Scientist: The target is the exodeoxyribonuclease V alpha subunit from Pseudomonadota, possibly just one domain: MKTSSNLPHNTDHPQEKLQGSVERVTFHSESSGFCVLRVKVKGQRELITVIGSAASATAGEYIDCLGFWVNDRQHGQQFKTVSIKIVPPTTAKAV

The starting binder is a nanobody: QVQLQESGGGLVQAGGSLRLSCAASGNISSFLLVGWYRQAPGKEREFVAAILSIGITHYADSVKGRFTISRDNAKNTVYLQMNSLKPEDTAVYYCASIDKGYWGQGTQVTVSS

Predicted starting complex, target first:
């Protein structure tokens, strides 16, 4: 039997972080969590397409992601996630 | 004005295979997310499969392992390979640009027992 000893790992492309607010949910599967999001990222002029898996996806939520940047000639930068963490918005006023 | 045109539907026996094609009048690579939906008589339209411009795919649980979505940018076409067909797969199948909201006319797939 032929064995493969050189499987690709995450070490070929270091994981990067992305944080931002969800502007739009292009697609979300509630059953699997698969999602395609348009995200406003501080310091970026254009919305970023974020691809990943999340149990819920709602416009206005803030997300913290690990993953990799991918460039698409037609659609600009996309971020393929390893993980998405949805966090509550930070409010400036007391309750 | 972009148009989507499905083809490849027809009548097939259970356990059989069909390949659907979705041809775009414009450049199909300009769509971020292309998918297939289906609608049986008296039922709501349901998601089947989708493919991103970067090649990532997603499937409904009911078709996972039996259906394969692919794209060929040189032919300006998205395909749905449907294997191990069941009578429950009988529906009109629609190609859509999910990000743009464009829809094809639909192609009938009928799976006989």
């Amino acid at each position: 039997m032929k064995t493969s000893s050189n499987l690709p790992h995450n070490t070929d492309h270091p994981q990067e972080k992305l944080q931002g607010s969800v502007e739009r949910v292009t697609f979300h599967s509630e059953s699997s969590g698969f999602c395609v999001l348009r995200v406003k990222v501080k310091g970026q002029r254009e919305l970023i397409t974020v691809i990943g898996s999340a149990a819920s996806a709602t416009a206005g939520e803030y997300i913290d992601c690990l993953g990799f940047w991918v460039n698409d000639r037609q659609h600009g930068q996309q971020f393929k996630t390893v993980s998405i963490k949805i966090v509550p918005p930070t409010t400036a006023k007391a309750v | 004005q972009v148009q989507l045109q499905e083809s490849g539907g027809g009548l097939v026996q259970a356990g059989g295979s069909l390949r659907l094609s979705c041809a775009a009048s414009g450049n199909i690579s300009s769509f971020l997310l292309v998918g297939w939906y289906r609608q049986a008589p008296g039922k709501e339209r349901e998601f089947v499969a989708a493919i991103l411009s970067i090649g990532i795919t997603h499937y409904a649980d009911s078709v996972k392992g039996r259906f394969t979505i692919s794209r060929d940018n040189a032919k300006n076409t998205v395909y749905l390979q449907m294997n191990s067909l069941k009578p429950e797969d009988t529906a009109v199948y629609y190609c859509a640009s999910i990000d743009k909201g464009y829809w094809g006319q639909g192609t009938q797939v009928t799976v006989s027992s």

How does it sit?

Colleague: All structures and outcomes here are computed predictions, untested by experiment. Numbering runs sequentially along each chain, without an antibody scheme. Binder Leu33 in CDR1, framework Phe47 and Ile98 in CDR3 gather around target Phe27, while binder Leu32 rests against target Thr49 and His75. CDR2 lies across target strands bearing Phe34, Val36, Ile51, Val70, Asp72 and Gln78.

Scientist: In CDR2, binder His58 hydrogen-bonds to target Ser32 and touches target Phe34. If I introduce His58Asn, does binding go down?

Colleague: No, it is predicted to hold about steady. Asparagine keeps both contacts, suggesting the ring is dispensable here. The starting design remains the running best.

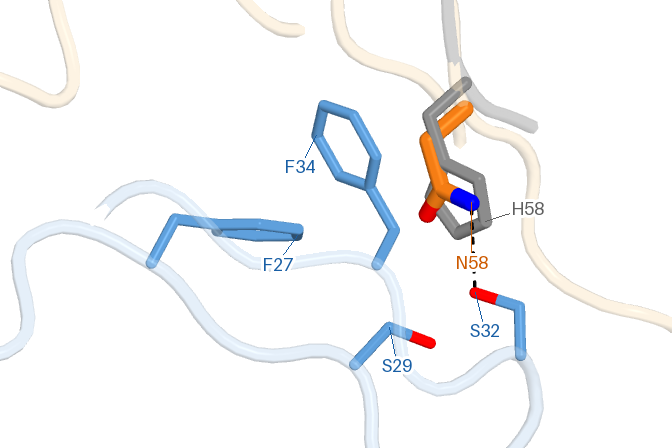
His58Asn, with the old side chain gray, the new one orange, and target Phe27, Ser32 and Phe34 blue. Each close-up shows one of several predicted models, with close polar atoms joined by dashes; the text follows the consensus of the predictions, so the two can differ.

Scientist: Binder Leu52, also in CDR2, touches target Val36 and Ile51. Does Leu52Ile reduce affinity?

Colleague: No, modelled affinity stays about the same. This similarly sized hydrophobic residue reaches both partners, and the running best is unchanged.

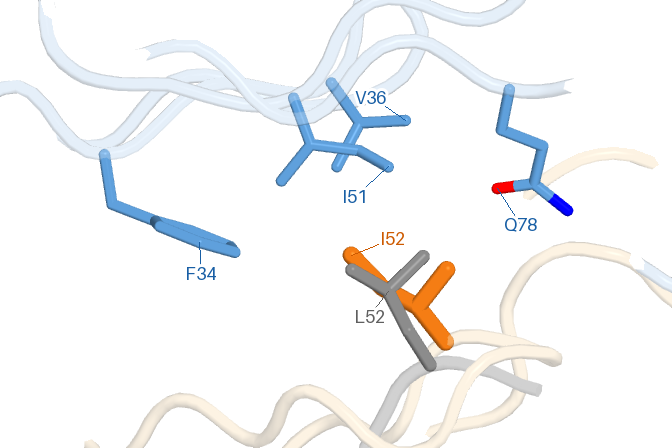
Leu52Ile beside target Val36 and Ile51.

Scientist: Binder Ile54 in CDR2 lies against target Val70, Asp72 and Gln78. What is the expected outcome of Ile54Arg?

Colleague: Probably greatly diminished binding. Arginine loses target Gln78, although binder Ser29 gains a hydrogen bond to target Gln74. A long, charged side chain may fit poorly beside target Val70, even with an aspartate nearby.

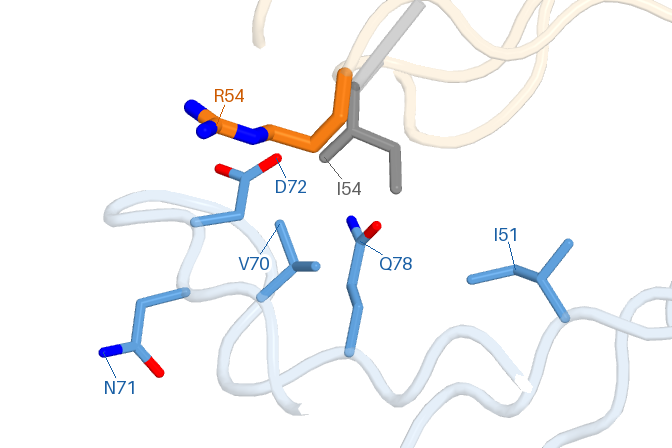
Ile54Arg beside target Val70, Asp72 and Gln78.

Scientist: If I introduce His58Glu, where histidine meets target Ser32 and Phe34, does binding go down?

Colleague: No, it holds roughly steady in the prediction. Glutamate preserves both contacts, so several hydrogen-bonding side chains seem acceptable. Histidine stays.

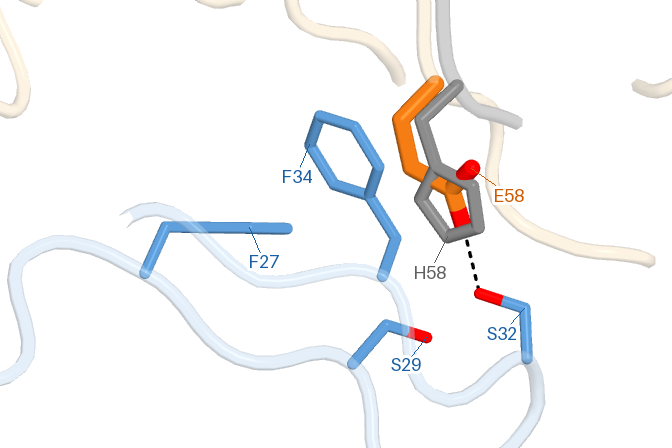
His58Glu beside target Ser32 and Phe34.

Scientist: Binder Leu33 leans on target Phe27. Does Leu33Asn reduce affinity?

Colleague: Yes, predicted affinity falls sharply. This candidate cannot be placed reliably, so its contacts are unknown. A polar amide is plausibly a poor replacement for leucine against an aromatic ring.

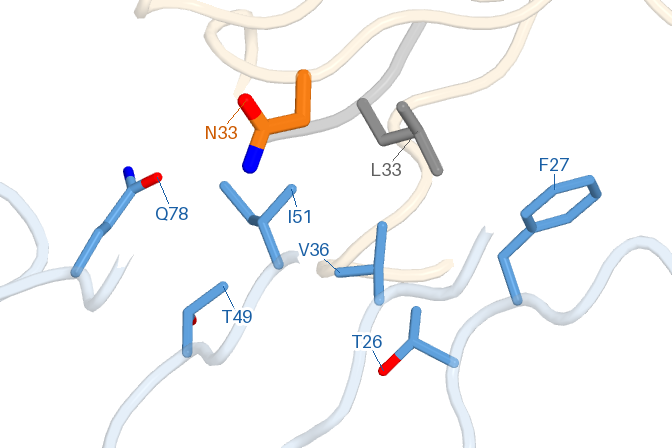
Leu33Asn with target Phe27 and Val36.

Scientist: What is expected from Ile54Val, shortening the side chain against target Val70, Asp72 and Gln78?

Colleague: Probably unchanged binding. Valine keeps those partners, and binder Ile56 picks up target Ile51. A compact, branched hydrophobic residue seems sufficient, but the substitution is not carried forward.

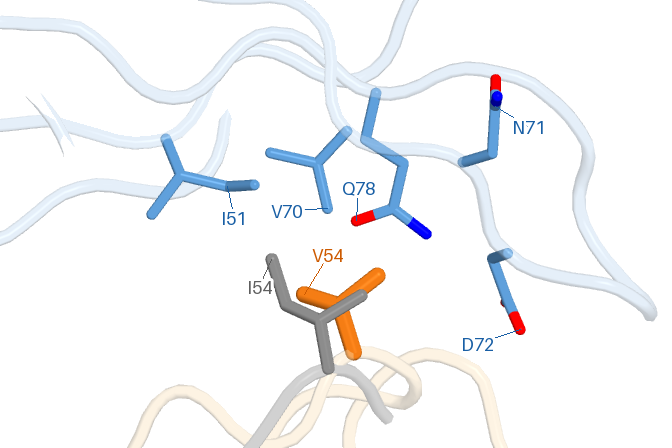
Ile54Val beside target Val70, Asp72 and Gln78.

Scientist: If I introduce Ile54Pro at that same patch, does binding go down?

Colleague: Yes, predicted binding drops. Proline makes no lasting target contact, and binder Ser53 loses its hydrogen bond to target Gln78. Proline's constrained backbone may reshape the loop.

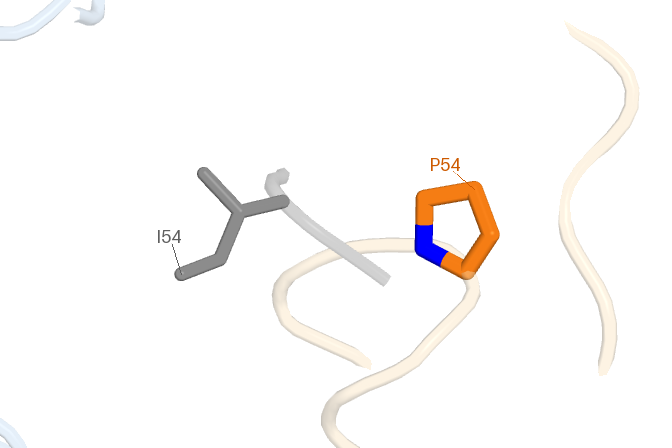
Ile54Pro, with the old binder laid onto the new pose.

Scientist: Does Leu52Val, trimming the leucine against target Val36 and Ile51, reduce affinity?

Colleague: No, it raises predicted affinity, and this candidate becomes the running best. Valine keeps target Ile51 but gives up target Val36, while binder Ile56 now also reaches target Ile51. Being smaller than leucine or isoleucine, valine may let the loop settle better. The added contact alone cannot explain it, since Ile54Val produces it too.

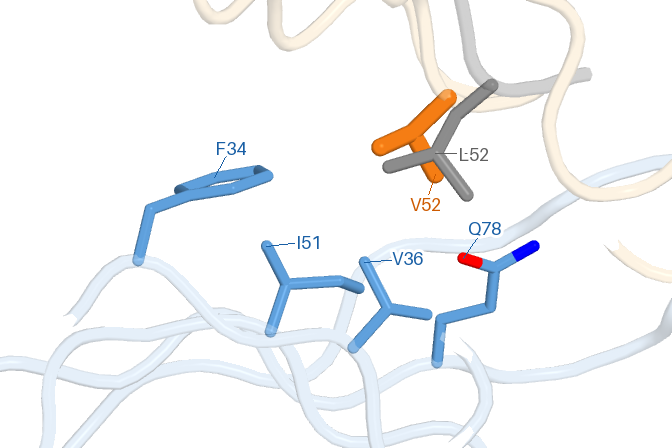
Leu52Val beside target Phe34, Val36 and Ile51.

Scientist: Binder Phe31 in CDR1 only grazes target His75. With Val52 in place, what is expected from Phe31Asp?

Colleague: Probably diminished binding. Aspartate brushes the same histidine, so the contacts do not explain the loss.

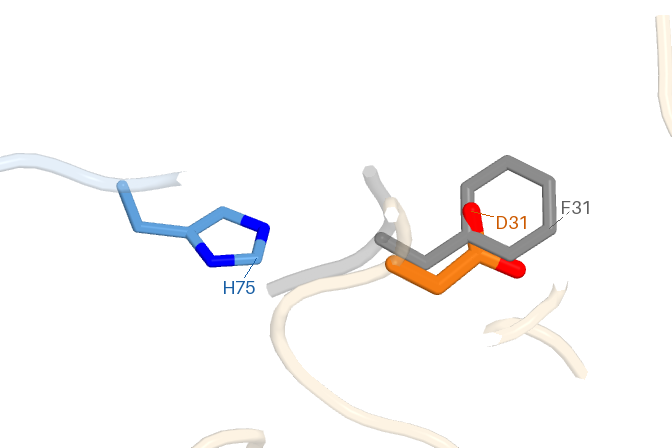
Phe31Asp beside target His75.

Scientist: Binder Ile56 in CDR2 now touches target Phe34, Ile51 and Lys80. If I introduce Ile56Tyr, does binding go down?

Colleague: Yes, it drops in the prediction. Tyrosine retains only target Lys80, though binder Ile54 gains target Ile51. The ring may be too bulky for the hydrophobic spot that isoleucine occupies.

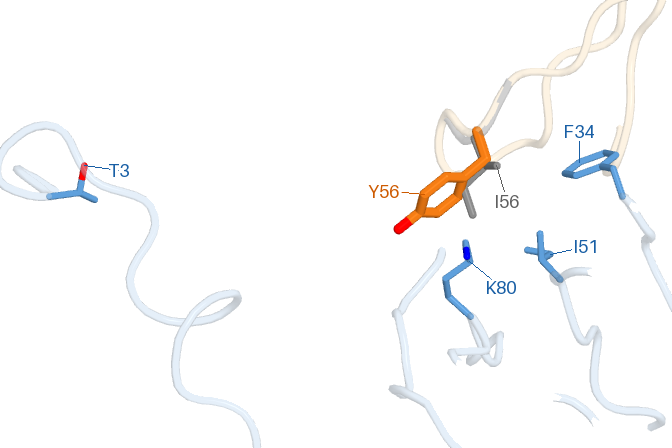
Ile56Tyr with target Phe34, Ile51 and Lys80.

Scientist: In the running best, binder Ile54 contacts target Val70 and Asp72. Does Ile54Asp reduce affinity?

Colleague: Yes, it greatly reduces computed affinity. No dependable binding arrangement emerges, but lost hydrophobic packing and repulsion from target Asp72 are plausible causes.

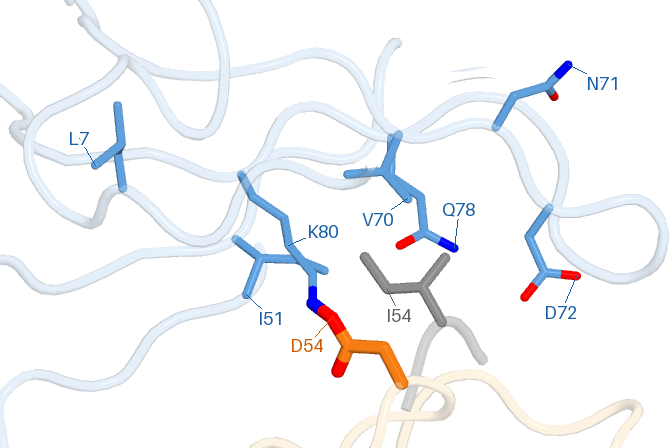
Ile54Asp with target Val70, Asp72 and Gln78.

Scientist: What is the expected outcome of Ile54Ser, replacing that same isoleucine?

Colleague: Probably weaker binding. Serine makes a backbone hydrogen bond with target Asp72 and also bonds to target Gln78, while binder His58 loses a contact with target Phe27. The polar bonds apparently do not repay the lost packing.

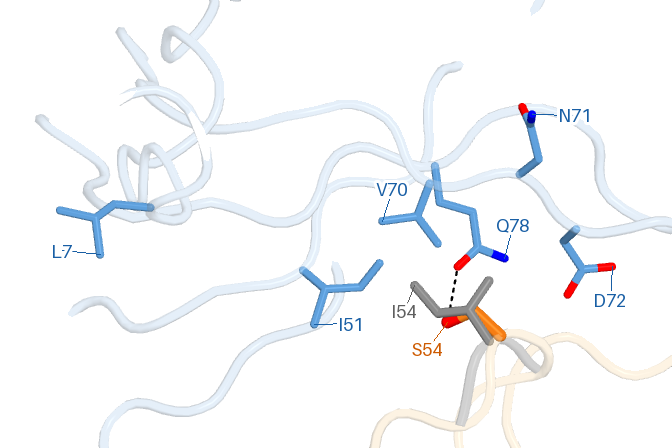
Ile54Ser beside target Val70, Asp72 and Gln78.

Scientist: Binder Leu33 currently touches target Phe27 and Val36. If I introduce Leu33Phe, does binding go down?

Colleague: Yes, modelled binding drops. Phenylalanine keeps both and adds target Phe34, but binder Ile98 loses target Phe27. The larger ring may crowd out that neighbour, so size seems to matter alongside hydrophobicity.

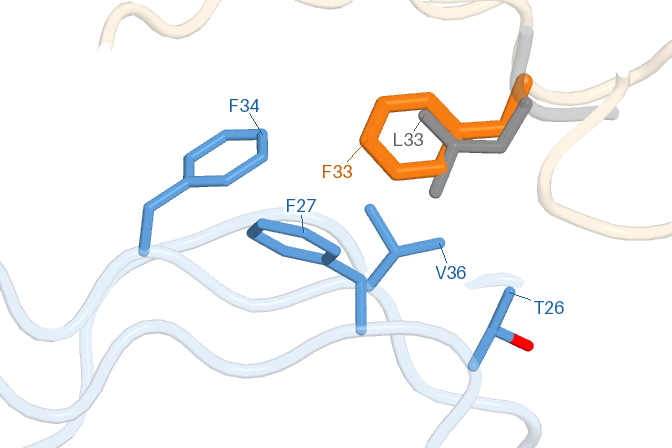
Leu33Phe beside target Phe27, Phe34 and Val36.

Scientist: Binder Thr57 in CDR2 has no consistent target partner. Does Thr57Trp reduce affinity?

Colleague: No, predicted affinity rises, and Trp57 joins Val52 in the running best. Tryptophan lies along target Ser4, Ser5 and Asn6, with a backbone hydrogen bond to the last. Binder Gly55 also gains a backbone hydrogen bond to target Asn6. Binder Ile56 trades target Lys80 for target Asn6 and Leu7, and binder His58 leaves target Phe27. The broad indole ring probably gives the target's N-terminal loop a surface to settle on, extending the interface.

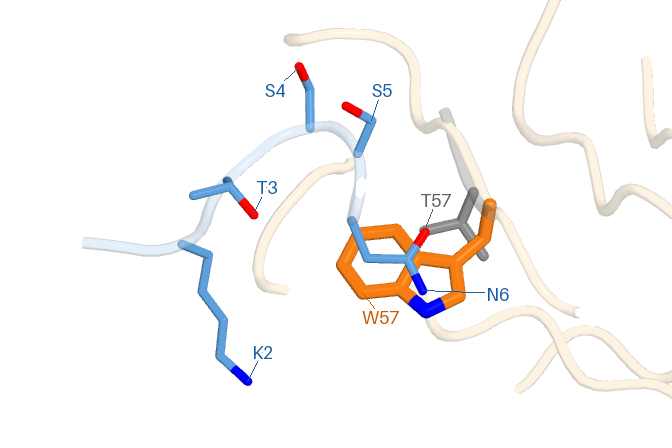
Thr57Trp beside target Ser4, Ser5 and Asn6.

Scientist: Binder Ile56 now sits among target Asn6, Leu7, Phe34 and Ile51. What is expected from Ile56Asn?

Colleague: Probably much weaker binding. Asparagine touches only target Ile51 and Lys80. Despite gains elsewhere, binder Gly55 and His58 lose their hydrogen bonds to the target's N-terminal loop. Isoleucine seems to form a well-fitted hydrophobic bridge between that loop and the strands.

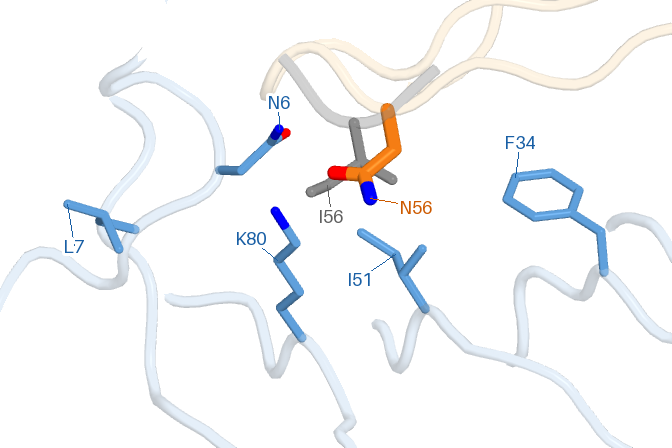
Ile56Asn with target Asn6, Leu7, Phe34, Ile51 and Lys80.

Scientist: Binder Ser53 in CDR2 hydrogen-bonds to target Gln78. If I introduce Ser53Tyr, does binding go down?

Colleague: Yes, it is predicted to drop steeply. Tyrosine abandons that bond and rests against target His75, while binder Ile54 loses target Asp72. The site probably suits a small hydrogen-bonding residue, and tyrosine holds its hydroxyl much farther out.

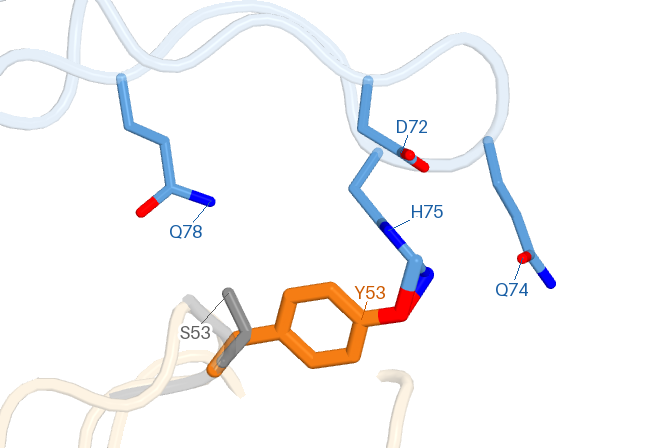
Ser53Tyr beside target Asp72, His75 and Gln78.

Scientist: Binder His58 now touches target Ser4 and Phe34, and hydrogen-bonds to target Ser32 and the backbone of target Ser4. Does His58Met reduce affinity?

Colleague: Yes, it reduces predicted affinity. Methionine keeps only target Phe34, although binder Ser53 gains a bond to target Asp72. Hydrogen bonding at position 58 seems to matter, consistent with asparagine and glutamate being tolerated in the starting design.

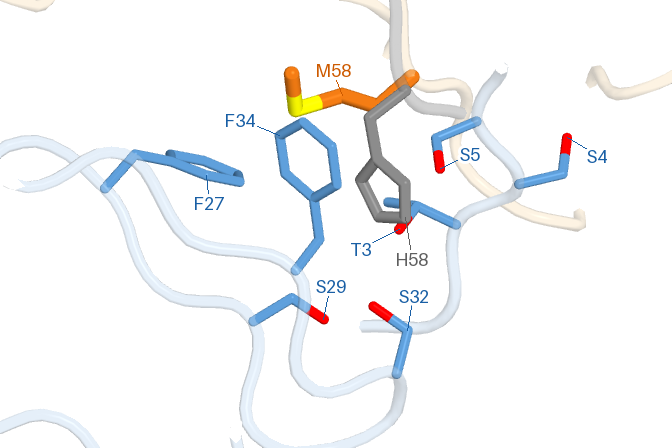
His58Met beside target Ser4, Ser32 and Phe34.

Scientist: Which candidate is best overall?

Colleague: The one carrying Leu52Val and Thr57Trp, which has a confidently modelled interface and is predicted to bind far better than the start: QVQLQESGGGLVQAGGSLRLSCAASGNISSFLLVGWYRQAPGKEREFVAAIVSIGIWHYADSVKGRFTISRDNAKNTVYLQMNSLKPEDTAVYYCASIDKGYWGQGTQVTVSS

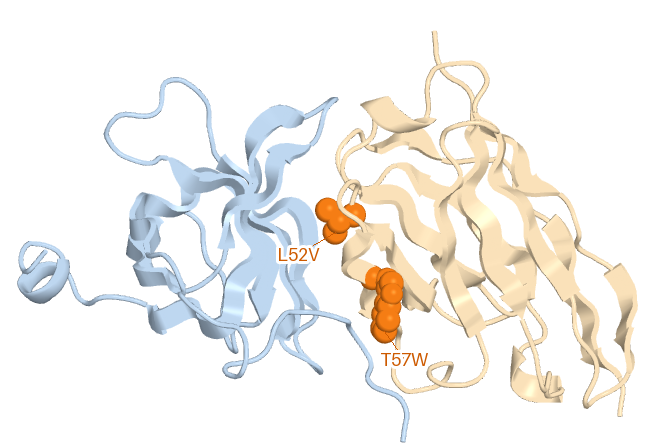
The final complex, with the target pale blue, the binder pale orange, and the Leu52Val and Thr57Trp side chains as orange spheres.

Scientist: So what does this target want from a binder?

Colleague: The predictions favor an interface carried largely by CDR2, with compact, branched hydrophobic residues against the target's strands. That means valine at binder position 52 on target Ile51, isoleucine or valine at 54 on target Val70, and isoleucine at 56 among target Leu7, Phe34 and Ile51. They also favor tryptophan at 57 along the target's N-terminal loop, serine at 53 for target Gln78, and a hydrogen-bonding residue such as histidine at 58 for target Ser32. In CDR1, leucine at 33 suits target Phe27.

On the binder, they argue against charge, serine or proline at 54, asparagine or aromatic bulk at 33 and 56, tyrosine at 53, methionine at 58 and aspartate at 31. Among these candidates, an added aromatic ring helps only at 57, where there is no established target contact to disturb.